# Design review: a minibinder against a bacterial SRPBCC domain-containing protein

The target was a bacterial SRPBCC domain-containing protein, possibly a single domain of it, and the binder was a 94-residue minibinder.

Target sequence: MNEAVKDELLMNIDQTVEIKAAPEKVFEGLITHLCYMEGEPGKPGLKLKLERKPGGRWYRDLGNDSGHLWGFVQSIKPPTLLEIFGPMMISNPVATHLIVRLAPTPTGTKLVFKNEVFGPVPEEYKDEMKEGMGKGWRQMLDALKRELES

Starting binder: FFFIFFFFLDPAYQYLLRLVRRGEGRNPRRREQARRLRRARGDGRSGLETILEIIEELLDEYEDDDELRRVLRFARRQVRYWLEILDDDDDDRS

A model of the two together, with the target as the first chain:
Amino acid sequence: MNEAVKDELLMNIDQTVEIKAAPEKVFEGLITHLCYMEGEPGKPGLKLKLERKPGGRWYRDLGNDSGHLWGFVQSIKPPTLLEIFGPMMISNPVATHLIVRLAPTPTGTKLVFKNEVFGPVPEEYKDEMKEGMGKGWRQMLDALKRELES
Amino acid sequence: FFFIFFFFLDPAYQYLLRLVRRGEGRNPRRREQARRLRRARGDGRSGLETILEIIEELLDEYEDDDELRRVLRFARRQVRYWLEILDDDDDDRS
Repeated sequence: MNEAVKDELLMNIDQTVEIKAAPEKVFEGLITHLCYMEGEPGKPGLKLKLERKPGGRWYRDLGNDSGHLWGFVQSIKPPTLLEIFGPMMISNPVATHLIVRLAPTPTGTKLVFKNEVFGPVPEEYKDEMKEGMGKGWRQMLDALKRELES
Repeated sequence: FFFIFFFFLDPAYQYLLRLVRRGEGRNPRRREQARRLRRARGDGRSGLETILEIIEELLDEYEDDDELRRVLRFARRQVRYWLEILDDDDDDRS
């Protein structure tokens, strides 16, 4: 049995971006973008909270003891590491792992973004899901880059 | 730009459009479903409701295809979840 069959339960979204800003500014901007997901034009986006500590929640607070848990901070070491594990906005029985590493470069910061989805995603749906998630993360990282370099 | 649409809604839309387009030339129902899907894209809550209706129609039509039904139920669960989230957002205190 080869490893490819066992990896059917795992999807990967990997992104890299160079940003002409110090790692501290990139780290703060990243968290800002993780706490506000843009919505449709003319509609409000999604506001989240992130508790910056191991075991801290990344979640939507809807008031009245209501909300959604997107995950827990698994690791955090400002300004170089943020790692979160949880379901995000997926209601099917899957889990996600998000890890972001920042490294200084001569002109700024190299951001390496990895998002894994583990669980029984139908094969016929995986390509669409991977493409959609990839576009969403790419747009967020490009927006962060534009904001910090302007 | 619209992160939530790309992340979750567009995958369900794209999958369904491909499915119904395979029968579009031979099946008037698929042509009608395809037209509804194209109108639903990016149409917020109303678009999600249309997508859900089409999923339910397809589930009724493919009673004996267990694999296709598994994919359709996966998409349905996600769309239903998003309909709950968008309502909760609209009802939140500012």

The site comprised the target's loops around M37–L46, M88–P93 and P120–P122, a helical stretch from E124 to M140, and strand residues including R60 and H68. The binder met it mainly through helices 1 and 4. All structures and outcomes here were computed, not measured in experiments. Each step mutated the reference, meaning the best binder up to that point.

## Step 1: F2S

Binder F2, in the N-terminal loop, lay against target G39 and E40. With F2S, the starting design was predicted to be far outperformed as a binder, and the mutant became the reference. Serine kept both contacts and added backbone and side-chain hydrogen bonds with E40, suggesting that a small polar residue suited this acidic loop.

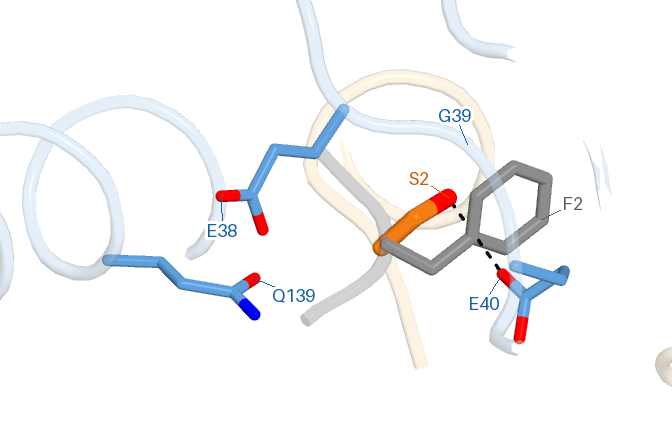
F2S, with the old side chain in gray, the new in orange, and target E38, G39, E40 and Q139 in blue. Here and below, any dashes link polar atoms that lie close in one sampled model; only those that persist from model to model count as bonds in the text.

## Step 2: Q14R

Binder Q14, on helix 1, touched target E128. According to the structural model, Q14R decreased binding, and it was dropped. Arginine formed a salt bridge with E128 but also approached target K135, where repulsion may have outweighed the gain.

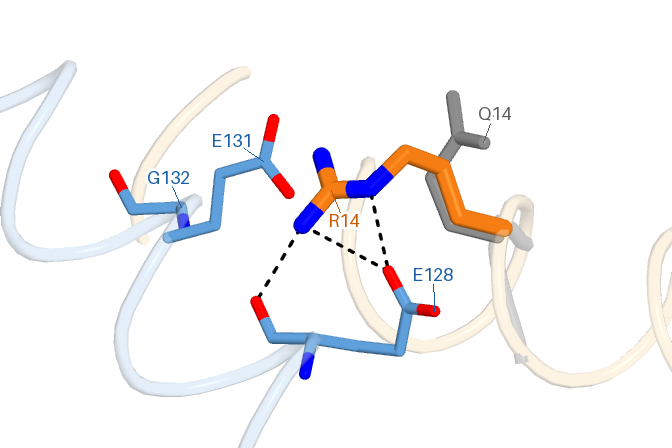
Q14R beside target E128, E131 and G132.

## Step 3: Y15F

Binder Y15, on helix 1, rested on target E124, Y125 and E128. The predicted effect of Y15F on binding was a large reduction, so the reference stood. Phenylalanine retained only Y125, suggesting that the hydroxyl helped seat the ring beside the glutamates.

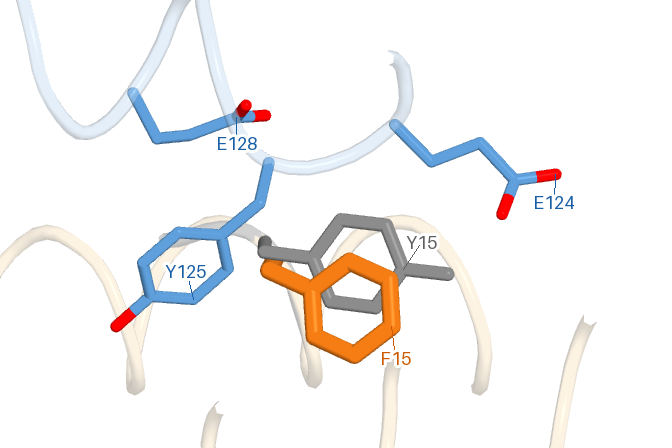
Y15F with target E124, Y125 and E128.

## Step 4: D89L

Binder D89, on helix 4, formed a salt bridge with target R60. Against D89L, the reference was expected to remain the better binder and was kept. Leucine touched target L62 instead, probably a poor exchange for the charge pair.

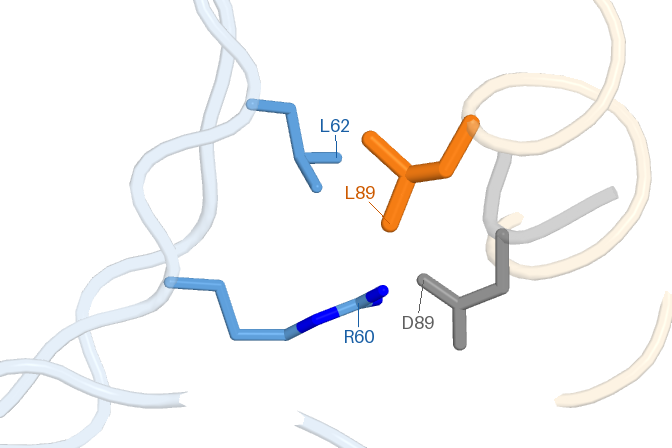
D89L near target R60 and L62, with the old binder laid onto the new pose.

## Step 5: F1R+F7A+R77I

Binder F1 made a backbone hydrogen bond to target Q139, F7 on helix 1 nestled against target M88, M133 and W137, and R77 on helix 4 met target S91 and N92. In the model, the mutations sharply decreased binding and were discarded. Binder R1 and I77 preserved their contacts, whereas A7 had only a backbone hydrogen bond with target G132. Lost hydrophobic packing was a plausible cause, though F7A was not tested alone.

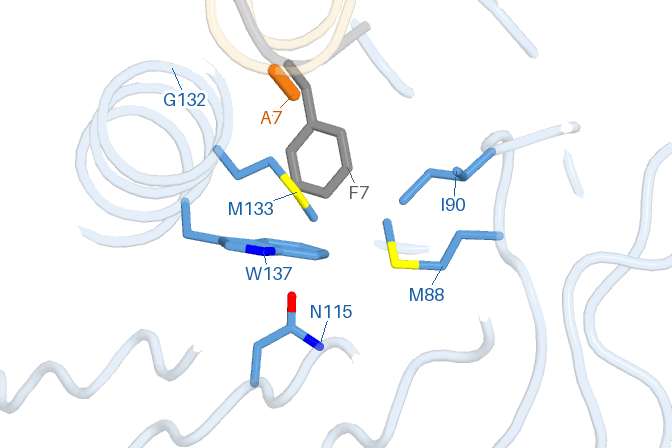
F7A among target M88, G132, M133 and W137.

## Step 6: F3M+E67D+F74L

Binder F3, on helix 1, contacted target M37, G136 and W137. On helix 4, E67 had no steady partner, while F74 spanned target N92, V121, P122, Y125 and M129. The computed effect was a large reduction in binding, and the reference stayed. Binder M3 still reached target M37 and W137, and D67 remained unengaged, but L74 kept only P122. The smaller side chain at 74 may have underfilled its site, although the effects could not be separated.

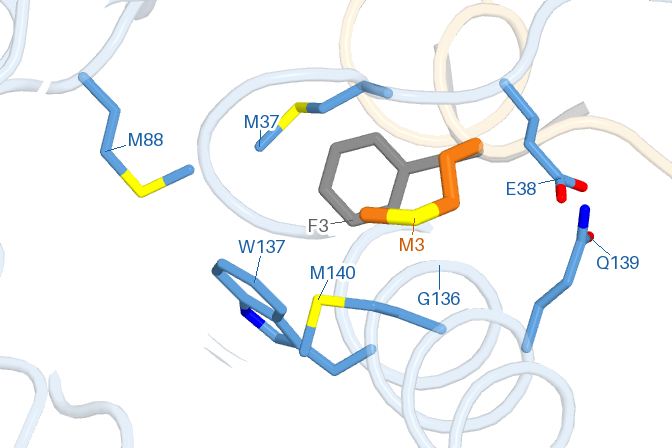
F3M with target M37, E38, W137 and M140.

## Step 7: R22H

Binder R22, on helix 1, made a salt bridge with target E124. The reference was predicted to bind far better than R22H and was retained. Histidine found no steady contact, probably because it was shorter and largely uncharged.

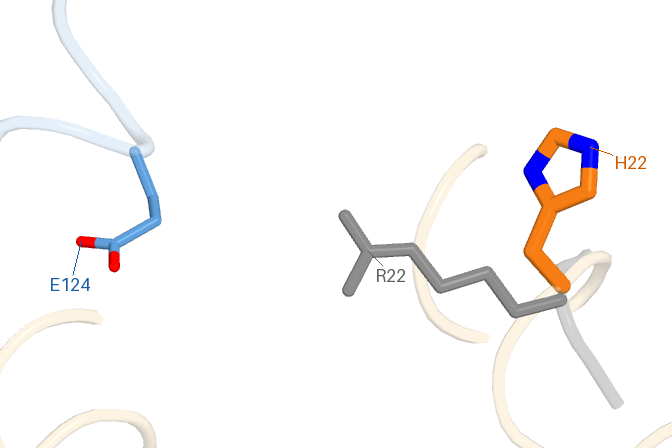
R22H and target E124.

## Step 8: F5Y+F7L+Y81F

Binder F5, on helix 1, grazed target E40, F7 sat against target M88, M133 and W137, and Y81 on helix 4 covered target M89 and S91. According to the model, the combination greatly decreased binding, and it was rejected. Binder Y5 had no steady partner, L7 lost target M88, and F81 added target H68. Poorer filling at position 7 was one possible explanation.

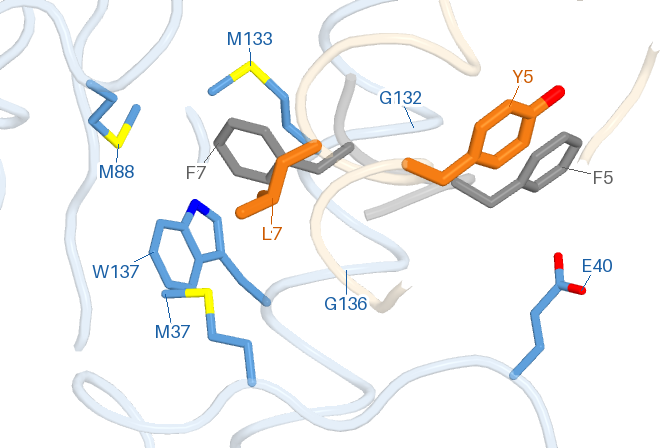
F7L and F5Y with target E40, M88, M133 and W137.

## Step 9: F6M+F7E+F74Y

Binder F6, on helix 1, leaned on target K135, while F7 and F74 occupied their largely hydrophobic patches. Judged against the reference, the predicted effect was a large loss of binding, and the set was dropped. The pose shifted: binder M6 disengaged, E7 formed a salt bridge with target K135, and Y74 kept only target P122 and Y125. A charge probably suited the patch at position 7 poorly, but any of the mutations could have contributed.

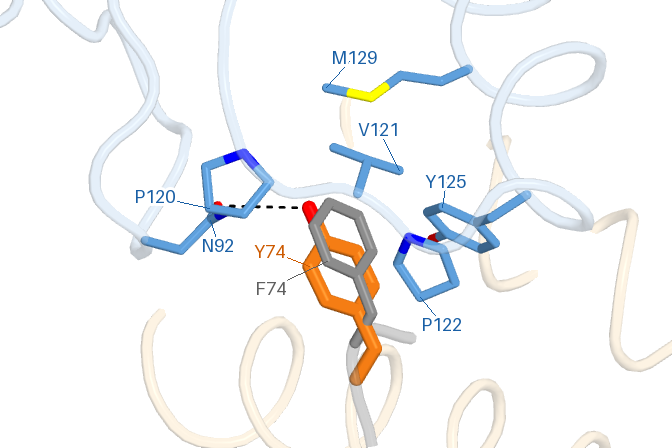
F74Y with target N92, V121, P122, Y125 and M129.

## Step 10: S2P+F3L+F7W

Binder S2 hydrogen-bonded to target E40, while F3 and F7 both bordered target W137. Against this combination, the reference was expected to be much the better binder, and it stayed. Binder P2 moved to target Q139, L3 touched only target G39, and W7 took over the former partners of F3. Proline's inability to donate hydrogen bonds and tryptophan's bulk may both have mattered.

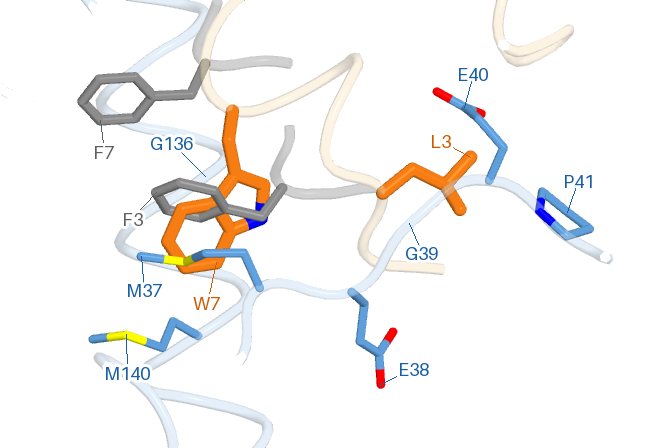
F7W and F3L near target M37, G39 and G136.

## Step 11: I4L+F6T+Q14R

On binder helix 1, I4 touched target M37, E38 and L46, F6 met target K135, and Q14 met target E128. Modelled binding fell steeply, so none of the mutations was kept. Binder L4 retained only M37, T6 merely brushed target G132, and R14 again paired with E128. Thinner packing along the helix was a likely contributor.

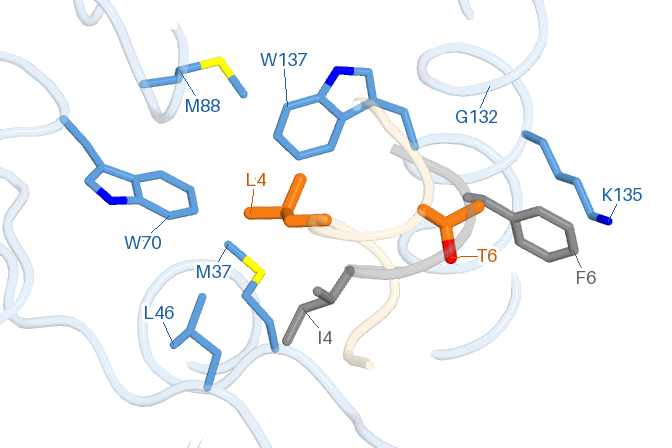
I4L and F6T with target M37, L46, G132 and K135.

## Step 12: R70M

Binder R70, on helix 4, lay against target P122. The computed effect of R70M was a reduction in binding, leaving the reference in place. Methionine scarcely reached P122, and that looser fit may have been responsible.

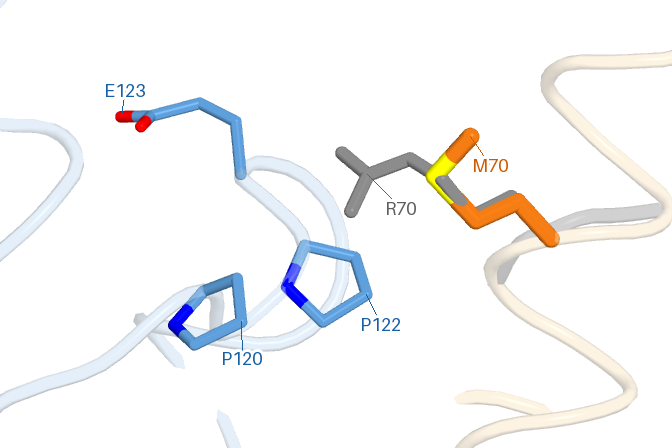
R70M beside target P120, P122 and E123.

## Step 13: S2T

Binder S2 touched target G39 and hydrogen-bonded to target E40. Compared with S2T, the reference was predicted to be the better binder and was kept. Threonine bonded to the backbone of target E38 and lost E40, suggesting that its extra methyl group disturbed the geometry serine allowed.

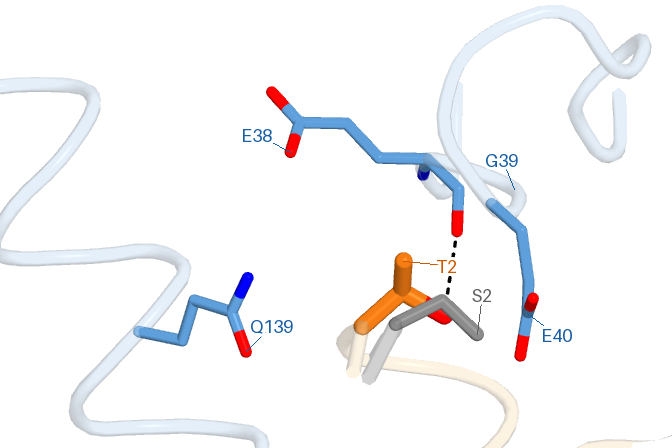
S2T with target E38, G39 and E40.

## Step 14: D43R+A75V+D89L

Binder D43, in a loop, had no steady target contact. On helix 4, A75 touched target Y125 and D89 paired with target R60. According to the structural model, the mutations increased binding, and all three entered the reference. Binder R43 remained unengaged, V75 offered Y125 a larger hydrophobic group, and L89 now reached target L46. Because D89L alone had been unfavorable, the gain presumably depended on one or both companions, but neither was isolated.

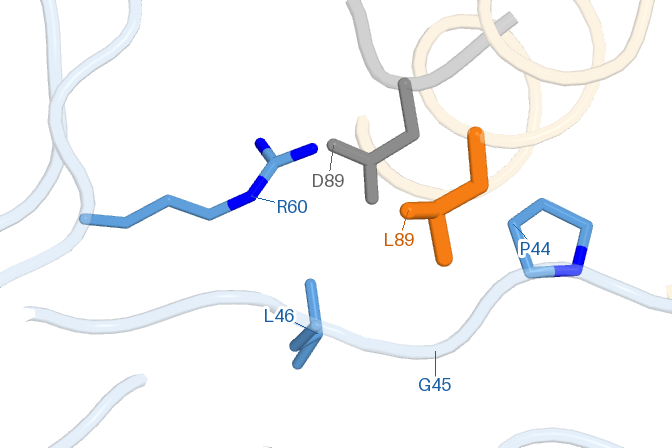
D89L with target P44, G45, L46 and R60.

## Step 15: A12I+E67K+Q78E

Binder A12, on helix 1, made a backbone hydrogen bond to target Y125. On helix 4, E67 sat near the like-charged target E124, and Q78 bonded to the backbone of target M89 and S91. The predicted effect on binding was roughly neutral, and the reference stood. Binder I12 and K67 only skimmed their partners, while E78 hydrogen-bonded to target S91 and N92. Binder S2 lost its bonds to target E40, so gains and losses may have cancelled.

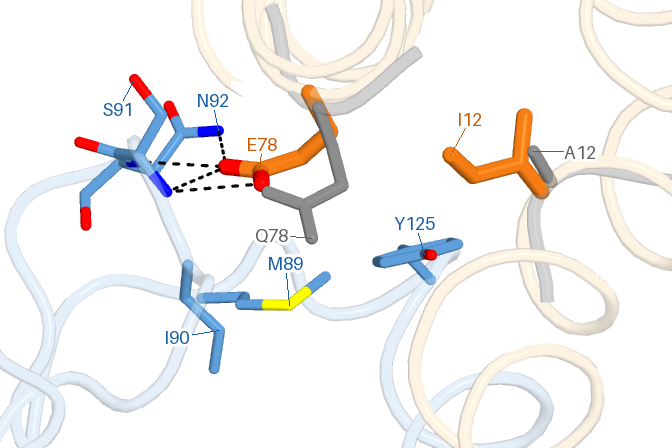
Q78E and A12I with target M89, S91, N92 and Y125.

## Step 16: D88E

Binder D88, on helix 4, lightly touched target R60 and L62. D88E was expected to roughly match the reference as a binder and was not adopted. The longer glutamate made a salt bridge with R60, perhaps offset by the cost of ordering a flexible side chain.

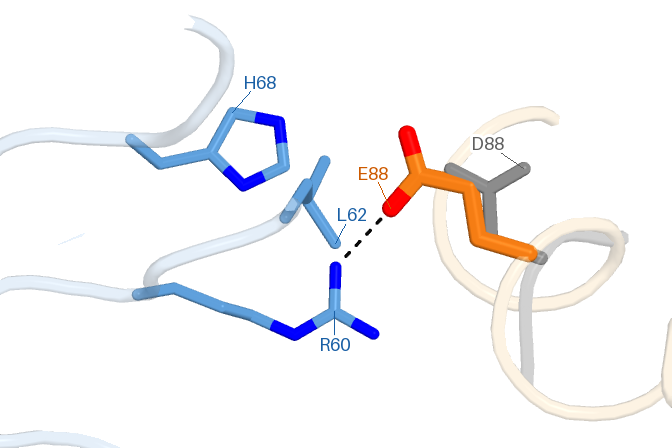
D88E near target R60, L62 and H68.

## Step 17: R18Y

Binder R18, on helix 1, bonded to the backbone of target E124 and formed a salt bridge with target E128. In the model, R18Y greatly decreased binding, and it was discarded. Tyrosine made no steady contact, consistent with this acidic surface favoring a long, positive side chain.

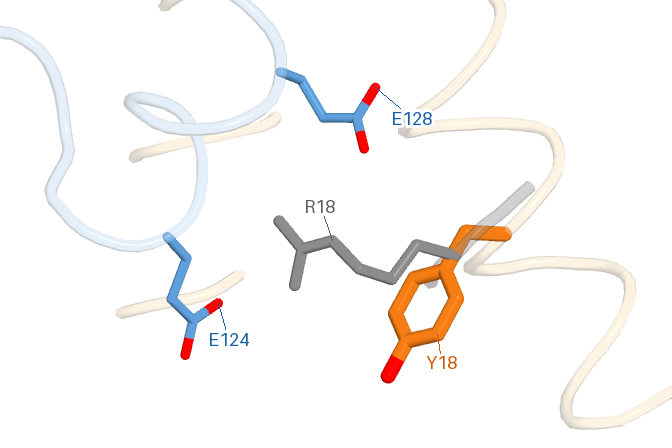
R18Y with target E124 and E128.

## What the predictions favored

The best design, from step 14, carried F2S+D43R+A75V+D89L. It was predicted to bind far better than the start, with a confidently modelled interface.

Final binder: FSFIFFFFLDPAYQYLLRLVRRGEGRNPRRREQARRLRRARGRGRSGLETILEIIEELLDEYEDDDELRRVLRFVRRQVRYWLEILDDLDDDRS

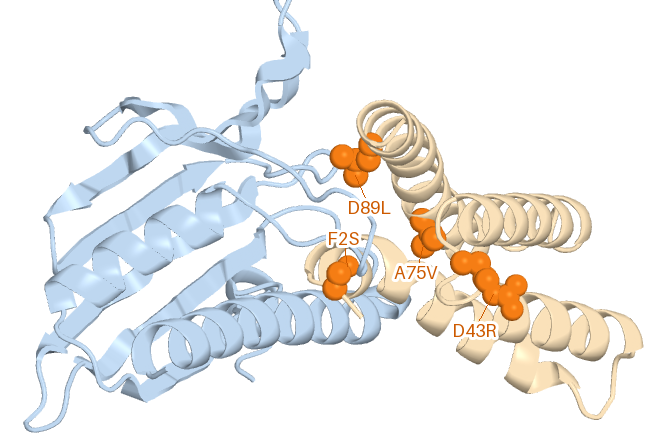
The final complex, with the target in pale blue, the binder in pale orange, and side chains differing from the start as orange spheres.

The predictions favored an aromatic core, with binder F3 and F7 against the target's methionines and W137, and binder F74 between target N92 and Y125. Every replacement of these rings accompanied a large predicted loss, although always alongside other mutations. Binder I4 added hydrophobic packing, while Q78, Y81 and W82 engaged the target loop around M89.

Single mutations gave firmer guidance around that core. The predictions favored serine at binder position 2 beside target E40, and tyrosine at 15 and arginines at 18 and 22 toward target E124 and E128. They also preferred glutamine to arginine at 14, and arginine to methionine at 70. Binder R43, V75 and L89 were supported only as a set.

The changes to avoid were shrinking or charging the core rings, removing the hydroxyl of binder Y15, and replacing the arginines that faced the target's acidic helix. An added salt bridge, at binder position 14 or 88, was not enough to improve predicted binding.